Q: How does a small protein hold on to a surface where arginines and acidic side chains, which are comfortable in water, lie beside nonpolar leucines and alanines?

A: It has to repay the cost of displacing that water, by pairing charges and fitting nonpolar surfaces together. That is the problem at this site on 7-cyano-7-deazaguanine synthase from the Terrabacteria group. Every structure and binding outcome here is a prediction from modeled complexes, not a measurement.

Q: The target sequence is: MGTVAVLASGGLDSCALVGDLARRHTVRPLYIACGLAWEQEERLALDRFLAALDSPAVEPVTVLPAPAAALYGEHWSITGRGVPGWRAPDIEVELPGRSLLLLTTAAVWCSRHDVEEIVLGTLAGNPMPDASPAFFQDFERCLNTGLAPHRIVIRRPLADLAKDAVIAAFPDLPLHETLTCMAPTHDATGVLHCGACNKCAERHDAFRRAGIADATRYRNDPGTGA

The starting design, an 85-residue minibinder, is: MSDDDREDEKEREDAQYGARILFIASVKAQMRAGASVSEPDFQRLLEEFLAIAERLGDPDMIAAVRAVMNADDEDVLEILEEFLQ

Co-folded model of the target and the binder:
């Protein structure tokens, strides 16, 4: 059973991946703290998910700062203002260069901690250039050149899947604890999804398509933002 | 092993993982819908996954699909849990 680093955002995909990989691996979850508007809720969701999972194979979360505010400026992902709504196209909600920032930070950390495999929960259909197969192949080669003799392997085991397949495969994981929302809040019992942003639409639809009841706590009734 | 051979193996391993997840998701969906594994439509679905597992060279998945094909309905979920180990 080898050790793998998982880029763990507190999102449904990465959390499901942690839960499944922990069956066969020691998992080192890495949270890359970029200063996004929803960082506090992501970290709460991740901590709550891992506590509910309660796996001895999962190491404590490693938090790695990689501040993005100077790079993105007054962007909605930093300020929390103007979050793309329910009907916004997926390209408007993807963050430019996010894979670049995450993988660079994770790879350097892995080189210092003798971990070779970095696992991402990316799904089919991400339109960003730094989520393309060609990008991951080229960047892995670049990382291995720059971090030699340490070896980096980037894995994307969910790359051919949609979110509904992930939900349908793992209905017993505490998926309700995870966060997908771009405008969340929280209370004493965990995170609340806004029910009105693009990512809430994707999440709600994915549960519907999987045939699994959506137990997510929403601040606004989902589907009314359509 | 060359860089190209290593990349091919990595791609195959990721495809095997994805296929396993789809198999699990599909069988669980059938069970949730109340389908019996003996039904012809369910058996045809399992034959499709068997073909995928054979194409990807995944002997553990081949064994799991065959085990589900021959199982009583009440044993299916246990077979899937064992396969996930």
């Amino acid at each position: 059973m080898g050790t793998v680093a998982v880029l763990a955002s507190g999102g449904l995909d990465s959390c499901a991946l942690v839960g499944d990989l922990a069956r066969r691996h020691t998992v080192r979850p890495l949270y890359i703290a970029c200063g996004l508007a929803w960082e506090q809720e992501e970290r709460l969701a991740l901590d709550r998910f891992l506590a509910a999972l309660d796996s001895p194979a999962v190491e404590p979360v490693t938090v790695l700062p990689a501040p993005a505010a100077a790079l993105y400026g007054e962007h909605w992902s930093i300020t929390g203002r103007g979050v793309p709504g329910w009907r916004a196209p997926d390209i408007e909600v993807e963050l430019p260069g996010r894979s670049l920032l995450l993988l660079t930070t994770a790879a350097v950390w892995c080189s210092r901690h003798d971990v070779e495999e970095i696992v991402l929960g990316t799904l089919a259909g991400n339109p960003m250039p730094d989520a393309s197969p060609a990008f991951f192949q080229d960047f892995e080669r670049c990382l291995n050149t720059g971090l030699a003799p340490h070896r980096i392997v980037i894995r994307r085991p969910l790359a051919d899947l949609a979110k509904d397949a992930v939900i349908a495969a793992f209905p017993d994981l505490p998926l309700h604890e995870t966060l997908t929302c771009m405008a969340p809040t929280h209370d004493a019992t965990g995170v609340l999804h806004c029910g009105a942003c693009n990512k809430c639409a994707e999440r709600h639809d994915a549960f519907r398509r999987a045939g699994i009841a959506d137990a997510t706590r929403y601040r606004n009734d989902p589907g009314t933002g359509a | 092993m060359s860089d190209d051979d290593r990349e091919d193996e990595k791609e195959r391993e990721d495809a095997q993982y994805g296929a396993r997840i789809l198999f699990i998701a599909s069988v669980k969906a059938q069970m949730r819908a109340g389908a019996s594994v003996s039904e012809p439509d369910f058996q045809r679905l399992l034959e499709e996954f068997l073909a995928i597992a054979e194409r990807l060279g995944d002997p553990d998945m081949i064994a799991a699909v065959r085990a589900v094909m021959n199982a009583d309905d009440e044993d299916v979920l246990e077979i899937l849990e064992e396969f996930l180990q």

How do they meet?

A: The binder lays its first helix across the site, with its fourth helix contributing at one edge. Each step mutates the template, meaning the best binder so far, and is compared with it.

Q: What happens on changing lysine 10 to alanine?

A: The design is predicted to bind more tightly and becomes the template. In the first helix, Lys10 forms a salt bridge with target Glu140, hydrogen-bonds to the Ile154 backbone and lies against Val153 and Arg155. Alanine keeps only the Arg155 contact, but binder Asp14 gains a salt bridge to that arginine. Removing a long, positive neighbor may free Arg155 to pair.

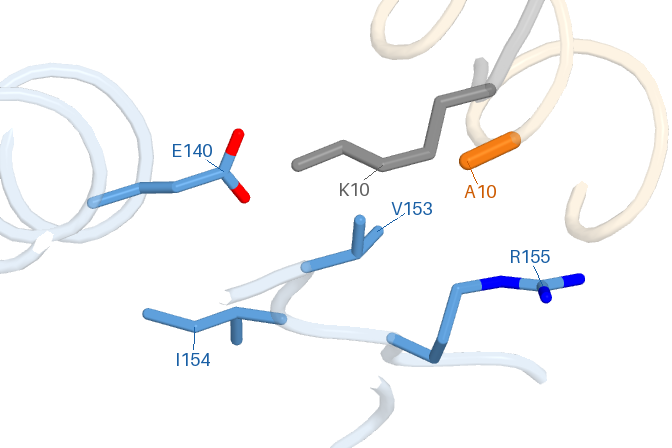
Lysine 10 to alanine near target Glu140, Val153 and Arg155, with the old side chain gray, the new one orange and target residues blue. Each close-up shows one of several predicted models, with close polar atoms joined by dashes; the discussion ignores those that don't recur across predictions.

Q: What about isoleucine 21 to valine, with glutamine 85 to asparagine?

A: The predicted effect is positive, and both mutations join the template. Val21, in the first helix, keeps isoleucine's contacts with target Leu161 and Phe170 using one carbon fewer. At the binder's tail, Gln85 only grazes target Arg24, whereas Asn85 hydrogen-bonds to Arg23. Binder Lys28 also settles against target Ala169. Either mutation could account for the gain.

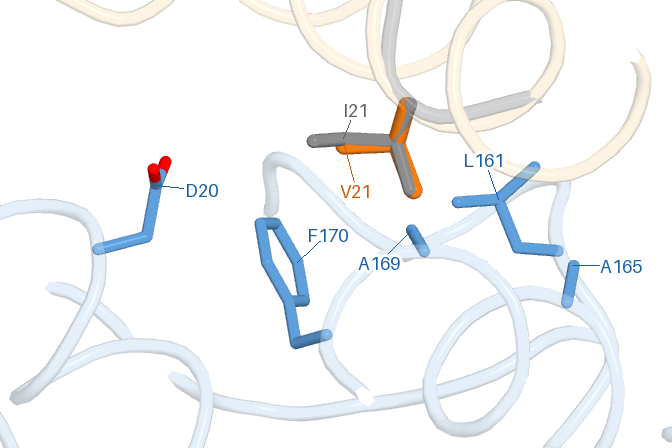
Isoleucine 21 to valine, with target Leu161, Ala169 and Phe170.

Q: And arginine 6 to tryptophan, with valine 21 to leucine?

A: This pair is strongly disfavored by the calculation. Trp6 removes a like-charge encounter with target Arg151 and adds contact with Val153, which looks helpful. Leu21 still reaches target Leu161 and Phe170, but binder Ile24 and Lys28 lose their packing against target Ala169. Leucine's different branching may unseat that stretch of helix, though tryptophan could also be responsible.

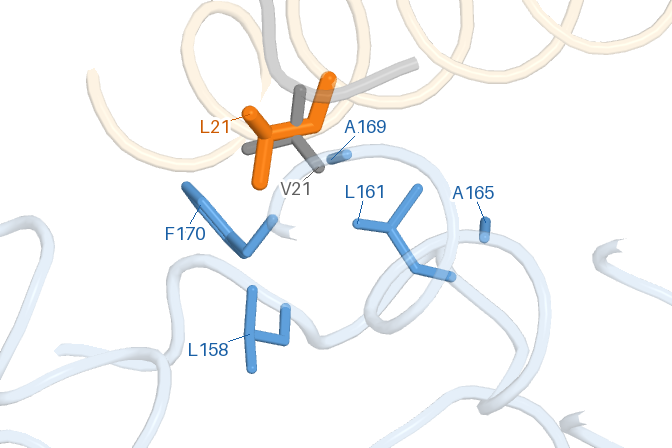
Valine 21 to leucine among target Leu161, Ala169 and Phe170.

Q: How does arginine 32 to tyrosine fare alongside glutamate 81 to alanine?

A: Binding is predicted to be much weaker. Arg32, far along the first helix, rests on target Ile212, while Glu81 in the fourth helix pairs with target Arg23. Neither replacement makes a lasting contact, and binder Asp4 loses a salt bridge to target Arg141. The cost plausibly comes from these lost attachments, in unknown shares.

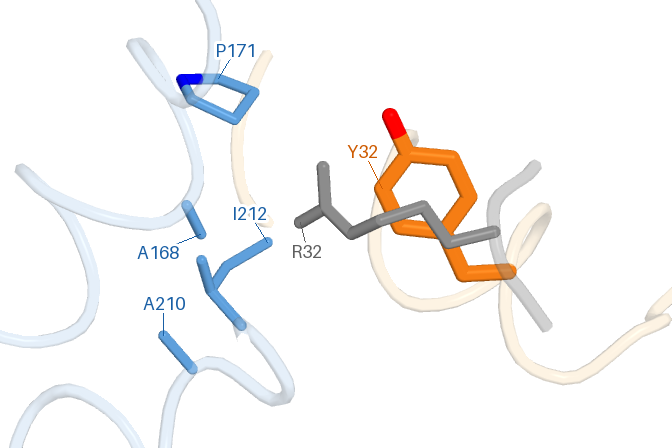
Arginine 32 to tyrosine near target Ala168, Pro171 and Ile212.

Q: The next step is glutamate 7 to aspartate and alanine 25 to proline.

A: The predicted effect is strongly negative. The shorter Asp7 trades a salt bridge with target Arg141 for one with Arg151, and remains near the like-charged Glu140. Ala25 nestles against target Ala165, Ala168 and Ala169, but proline retains only Ala168. Binder Val21 also loses target Phe170. Proline lacks the amide hydrogen a helix needs, so distortion is a reasonable suspicion, although it is not tested alone.

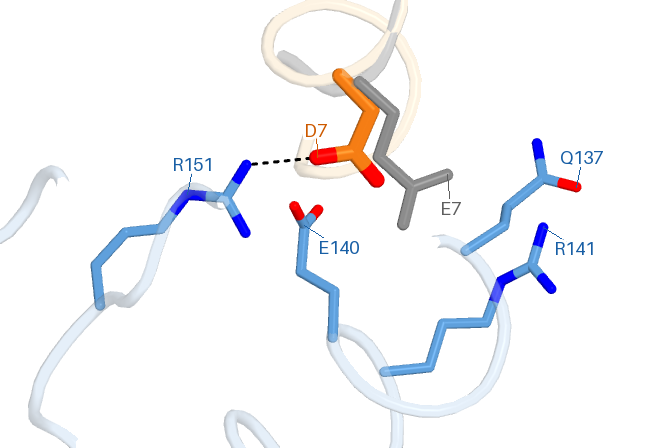
Glutamate 7 to aspartate, with target Glu140, Arg141 and Arg151.

Q: What does valine 21 to threonine do by itself?

A: It is predicted to weaken binding greatly. Threonine has nearly valine's shape and still touches target Leu161 and Phe170, though binder Lys28 slips off target Ala169. The likely trouble is chemical: a hydroxyl replaces a methyl against nonpolar neighbors, which cannot replace its hydrogen bonds to water.

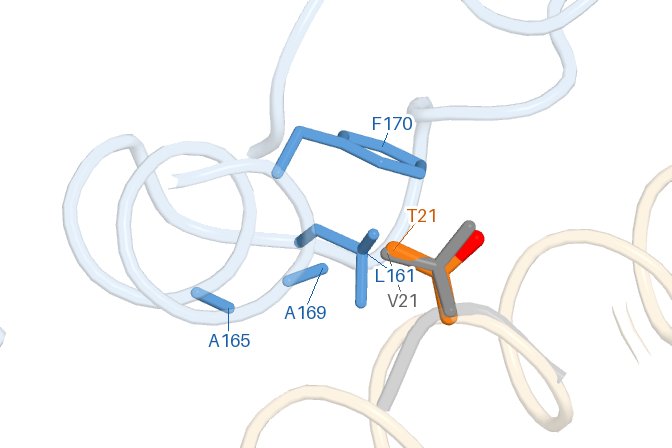
Valine 21 to threonine beside target Leu161 and Phe170.

Q: And arginine 6 to glycine, together with tyrosine 17 to aspartate?

A: The calculation heavily disfavors them, and gives no reliable placement of the binder. In the template, Arg6 leans on target Arg151, while Tyr17, midway along the first helix, covers target Leu17, Pro157 and Leu158 and hydrogen-bonds to Asp20. Aspartate would remove the ring and bring a negative charge toward that acid. Glycine may also loosen the helix.

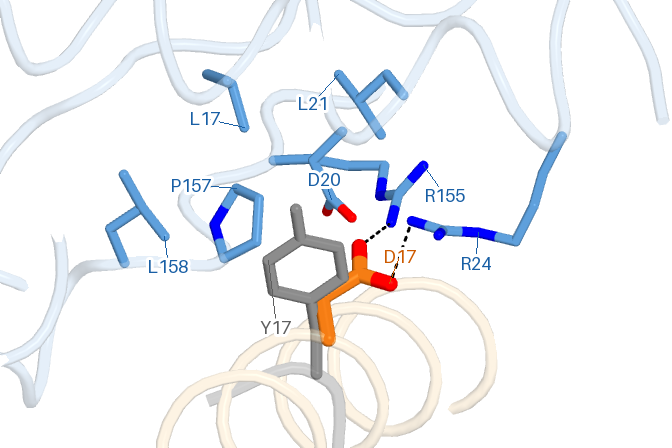
Tyrosine 17 to aspartate, with target Leu17, Asp20, Pro157 and Leu158.

Q: What comes of alanine 10 to glycine and glutamate 13 to aspartate?

A: The design is predicted to bind more weakly. Gly10 gives up alanine's light touch on target Val153 and Arg155. One helical turn along, Glu13 has a salt bridge to Arg155, which the shorter Asp13 hardly reaches. Lost reach and glycine's poor helix-forming tendency could both contribute.

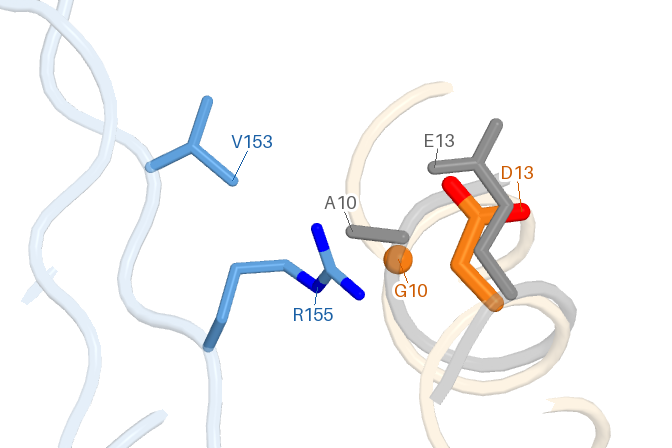
Glutamate 13 to aspartate and alanine 10 to glycine, facing target Val153 and Arg155.

Q: How about tyrosine 17 to methionine?

A: Alone, it has a large negative predicted effect. Methionine touches target Leu17, Asp20 and Pro157, but loses Leu158 and the hydrogen bond to Asp20. Salt bridges near the binder's N-terminus rearrange, and binder Asp14 loses its hydrogen bond to the target's Arg156 backbone. Nonpolar character seems insufficient here, where tyrosine supplies both a rigid ring and a hydroxyl.

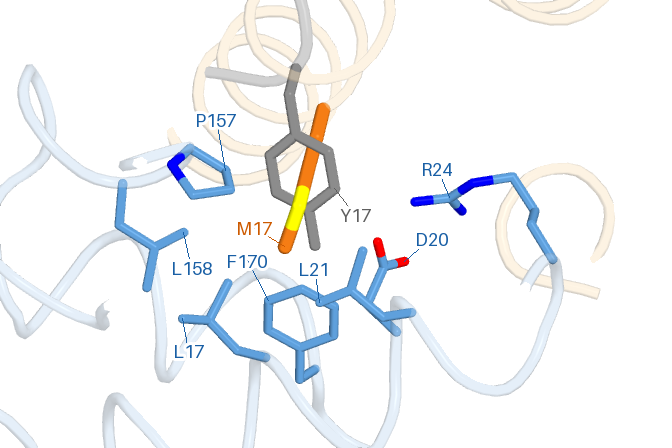
Tyrosine 17 to methionine amid target Leu17, Asp20, Pro157 and Leu158.

Q: What follows from alanine 25 to leucine, with arginine 32 to phenylalanine?

A: Predicted binding is far weaker, and the modeled arrangement is too uncertain to show new contacts. Ala25 sits close to target Ala165, Ala168 and Ala169, so leucine may simply not fit. Phenylalanine also replaces the flexible arginine that reaches target Ile212, leaving the cause unresolved.

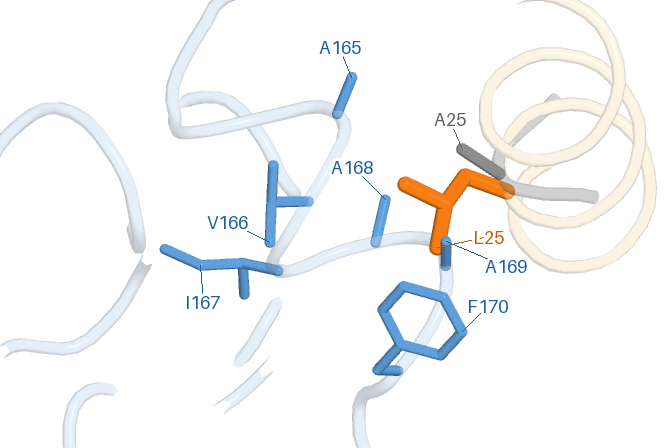
Alanine 25 to leucine, laid onto the template's pose near target Ala165, Ala168 and Ala169.

Q: Take aspartate 14 to glutamate, with glutamate 81 to asparagine.

A: These are strongly disfavored, with no dependable model of the complex. Asp14 fits against target Arg155, Arg156 and Pro157, pairing with the Arg155 side chain and hydrogen-bonding to the Arg156 backbone. Glutamate keeps the charge, but its extra carbon could spoil that geometry. Neutral Asn81, meanwhile, cannot preserve the salt bridge to target Arg23.

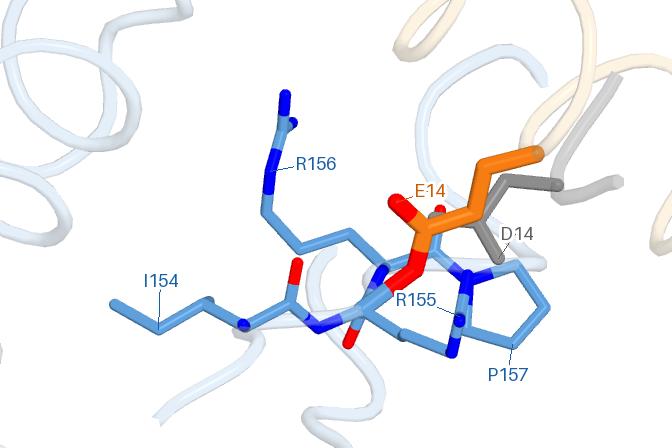
Aspartate 14 to glutamate by target Arg155, Arg156 and Pro157.

Q: And leucine 22 to isoleucine, plus asparagine 85 to aspartate?

A: They are predicted to weaken binding sharply, and the binder's position becomes uncertain. In the template, Leu22 on the first helix touches target Leu161, and Asn85 hydrogen-bonds to target Arg23. Isoleucine suits helices less well, but aspartate might be expected to welcome an arginine. The contacts do not explain so large a loss.

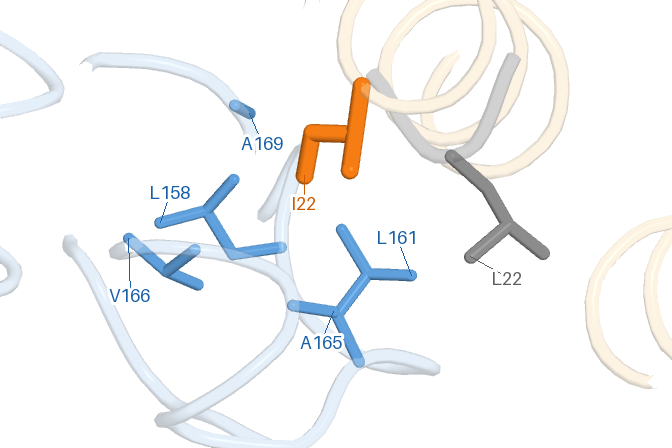
Leucine 22 to isoleucine near target Leu161 and Ala165.

Q: What of glutamate 7 to leucine, with leucine 84 to arginine?

A: Predicted binding is about the same, so the template stays. Leu7 gives up the salt bridge to target Arg141, but touches Glu140 without repelling it. At the end of the fourth helix, Arg84 keeps leucine's contact with target Arg23 and its backbone hydrogen bond to Arg24. It adds salt bridges to target Asp20 and Asp172, while bringing positive charge near Arg23. Gains and costs may cancel.

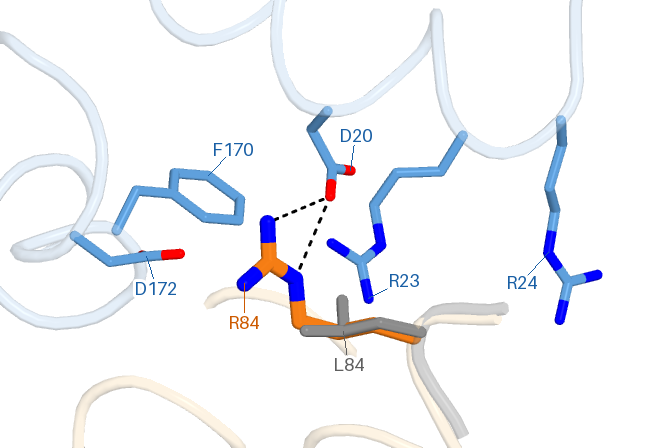
Leucine 84 to arginine, with target Asp20, Arg23, Arg24 and Asp172.

Q: What happens with aspartate 14 to tryptophan?

A: The binder is predicted to bind much more weakly. The ring spreads over target Leu21, Glu117, Val119, Arg155 and Pro157, but aspartate's salt bridge and backbone hydrogen bond disappear. Binder Glu13 loses target Arg155 too, and binder Asp4 and Glu7 lose target Arg141. Broader packing apparently cannot replace this polar network.

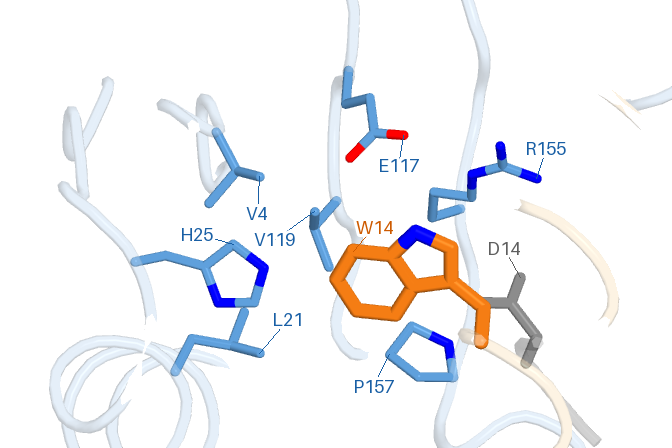
Aspartate 14 to tryptophan among target Leu21, Glu117, Val119, Arg155 and Pro157.

Q: And alanine 10 to glutamate, with leucine 84 to isoleucine?

A: The calculation disfavors this pair by a wide margin. Where alanine only brushes the surface, Glu10 presses on target Val153 and puts a negative charge near Glu140. Ile84 preserves leucine's contacts with target Arg23 and Arg24. Repulsion at position 10 is the more visible explanation, though isoleucine may contribute.

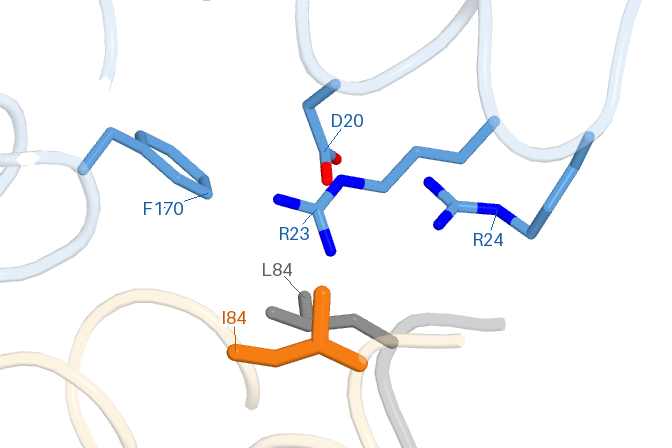
Leucine 84 to isoleucine beside target Arg23 and Arg24.

Q: What about tyrosine 17 to aspartate, now with glutamate 81 to arginine?

A: The predicted effect is severely negative, and no trustworthy binding arrangement emerges. Tyrosine's packing and its hydrogen bond to target Asp20 would give way to an acid facing an acid. Arg81 would likewise turn attraction to target Arg23 into repulsion. Either could be costly.

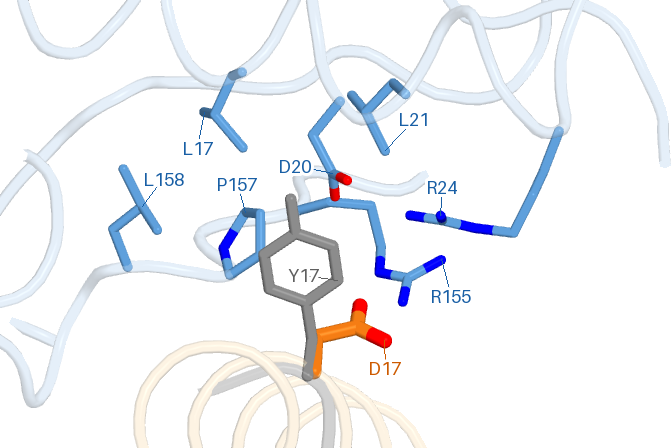
Tyrosine 17 to aspartate, laid onto the template's pose near target Leu17, Asp20 and Pro157.

Q: How do leucine 22 to glutamine and alanine 29 to serine fare?

A: Together they are predicted to strengthen binding, and both enter the template. Leu22's packing on target Leu161 gives way to Gln22's light contact with Leu161 and Ala165. Further along the first helix, Ala29 has no persistent partner, while Ser29 skims target Ala168 and Ala210. Polar groups may suit these margins, but such faint contacts neither explain the gain nor show which mutation provides it.

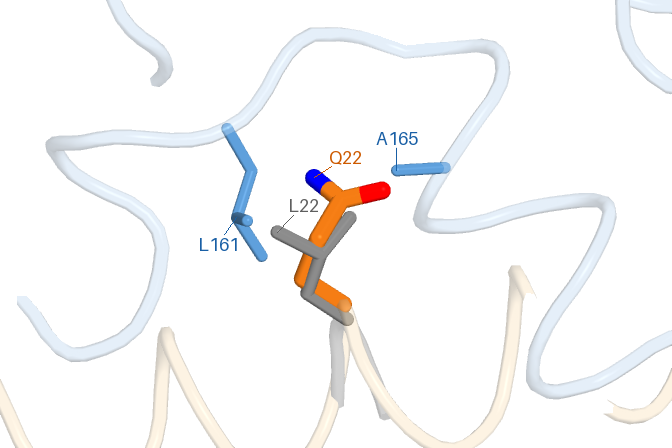
Leucine 22 to glutamine next to target Leu161 and Ala165.

Q: Which design comes out best overall?

A: The one carrying Ala10, Val21, Gln22, Ser29 and Asn85. It is predicted to bind far more tightly than the starting design, with a confidently modeled interface.

Its sequence is: MSDDDREDEAEREDAQYGARVQFIASVKSQMRAGASVSEPDFQRLLEEFLAIAERLGDPDMIAAVRAVMNADDEDVLEILEEFLN

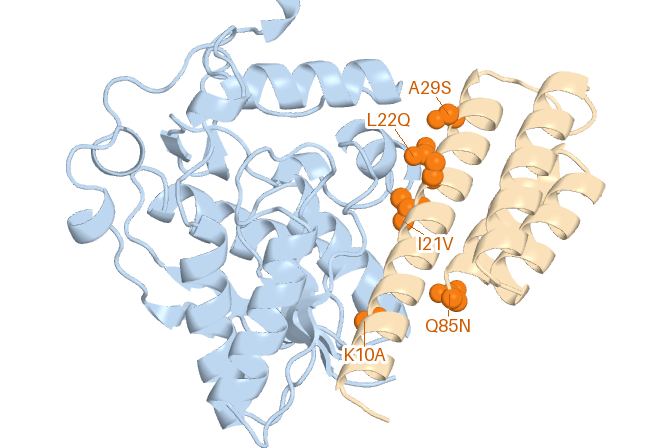
The whole final complex, with the target pale blue, the binder pale orange and side chains that differ from the start as orange spheres.

Q: What does this target want from a binder?

A: The predictions favor a first helix with closely matched side chains. Single mutations give the clearest evidence: alanine over lysine at 10, aspartate at 14 for target Arg155 and the Arg156 backbone, tyrosine at 17 for the Leu17 and Pro157 patch and Asp20, and nonpolar valine at 21 against Leu161 and Phe170.

Paired mutations suggest, less firmly, keeping binder Glu13 long enough to reach target Arg155, Ala25 small against the target's alanines, and Arg32 beside target Ile212. Binder Glu81 and Asn85 supply polar partners for target Arg23, and polar side chains are accommodated at 22 and 29.

The calculations argue against burying a hydroxyl at 21, giving up the ring at 17, or trading polar bonds for bulk at 14. They also caution against proline or glycine within the first helix, and against adding like charges opposite target Asp20, Arg23 or Glu140.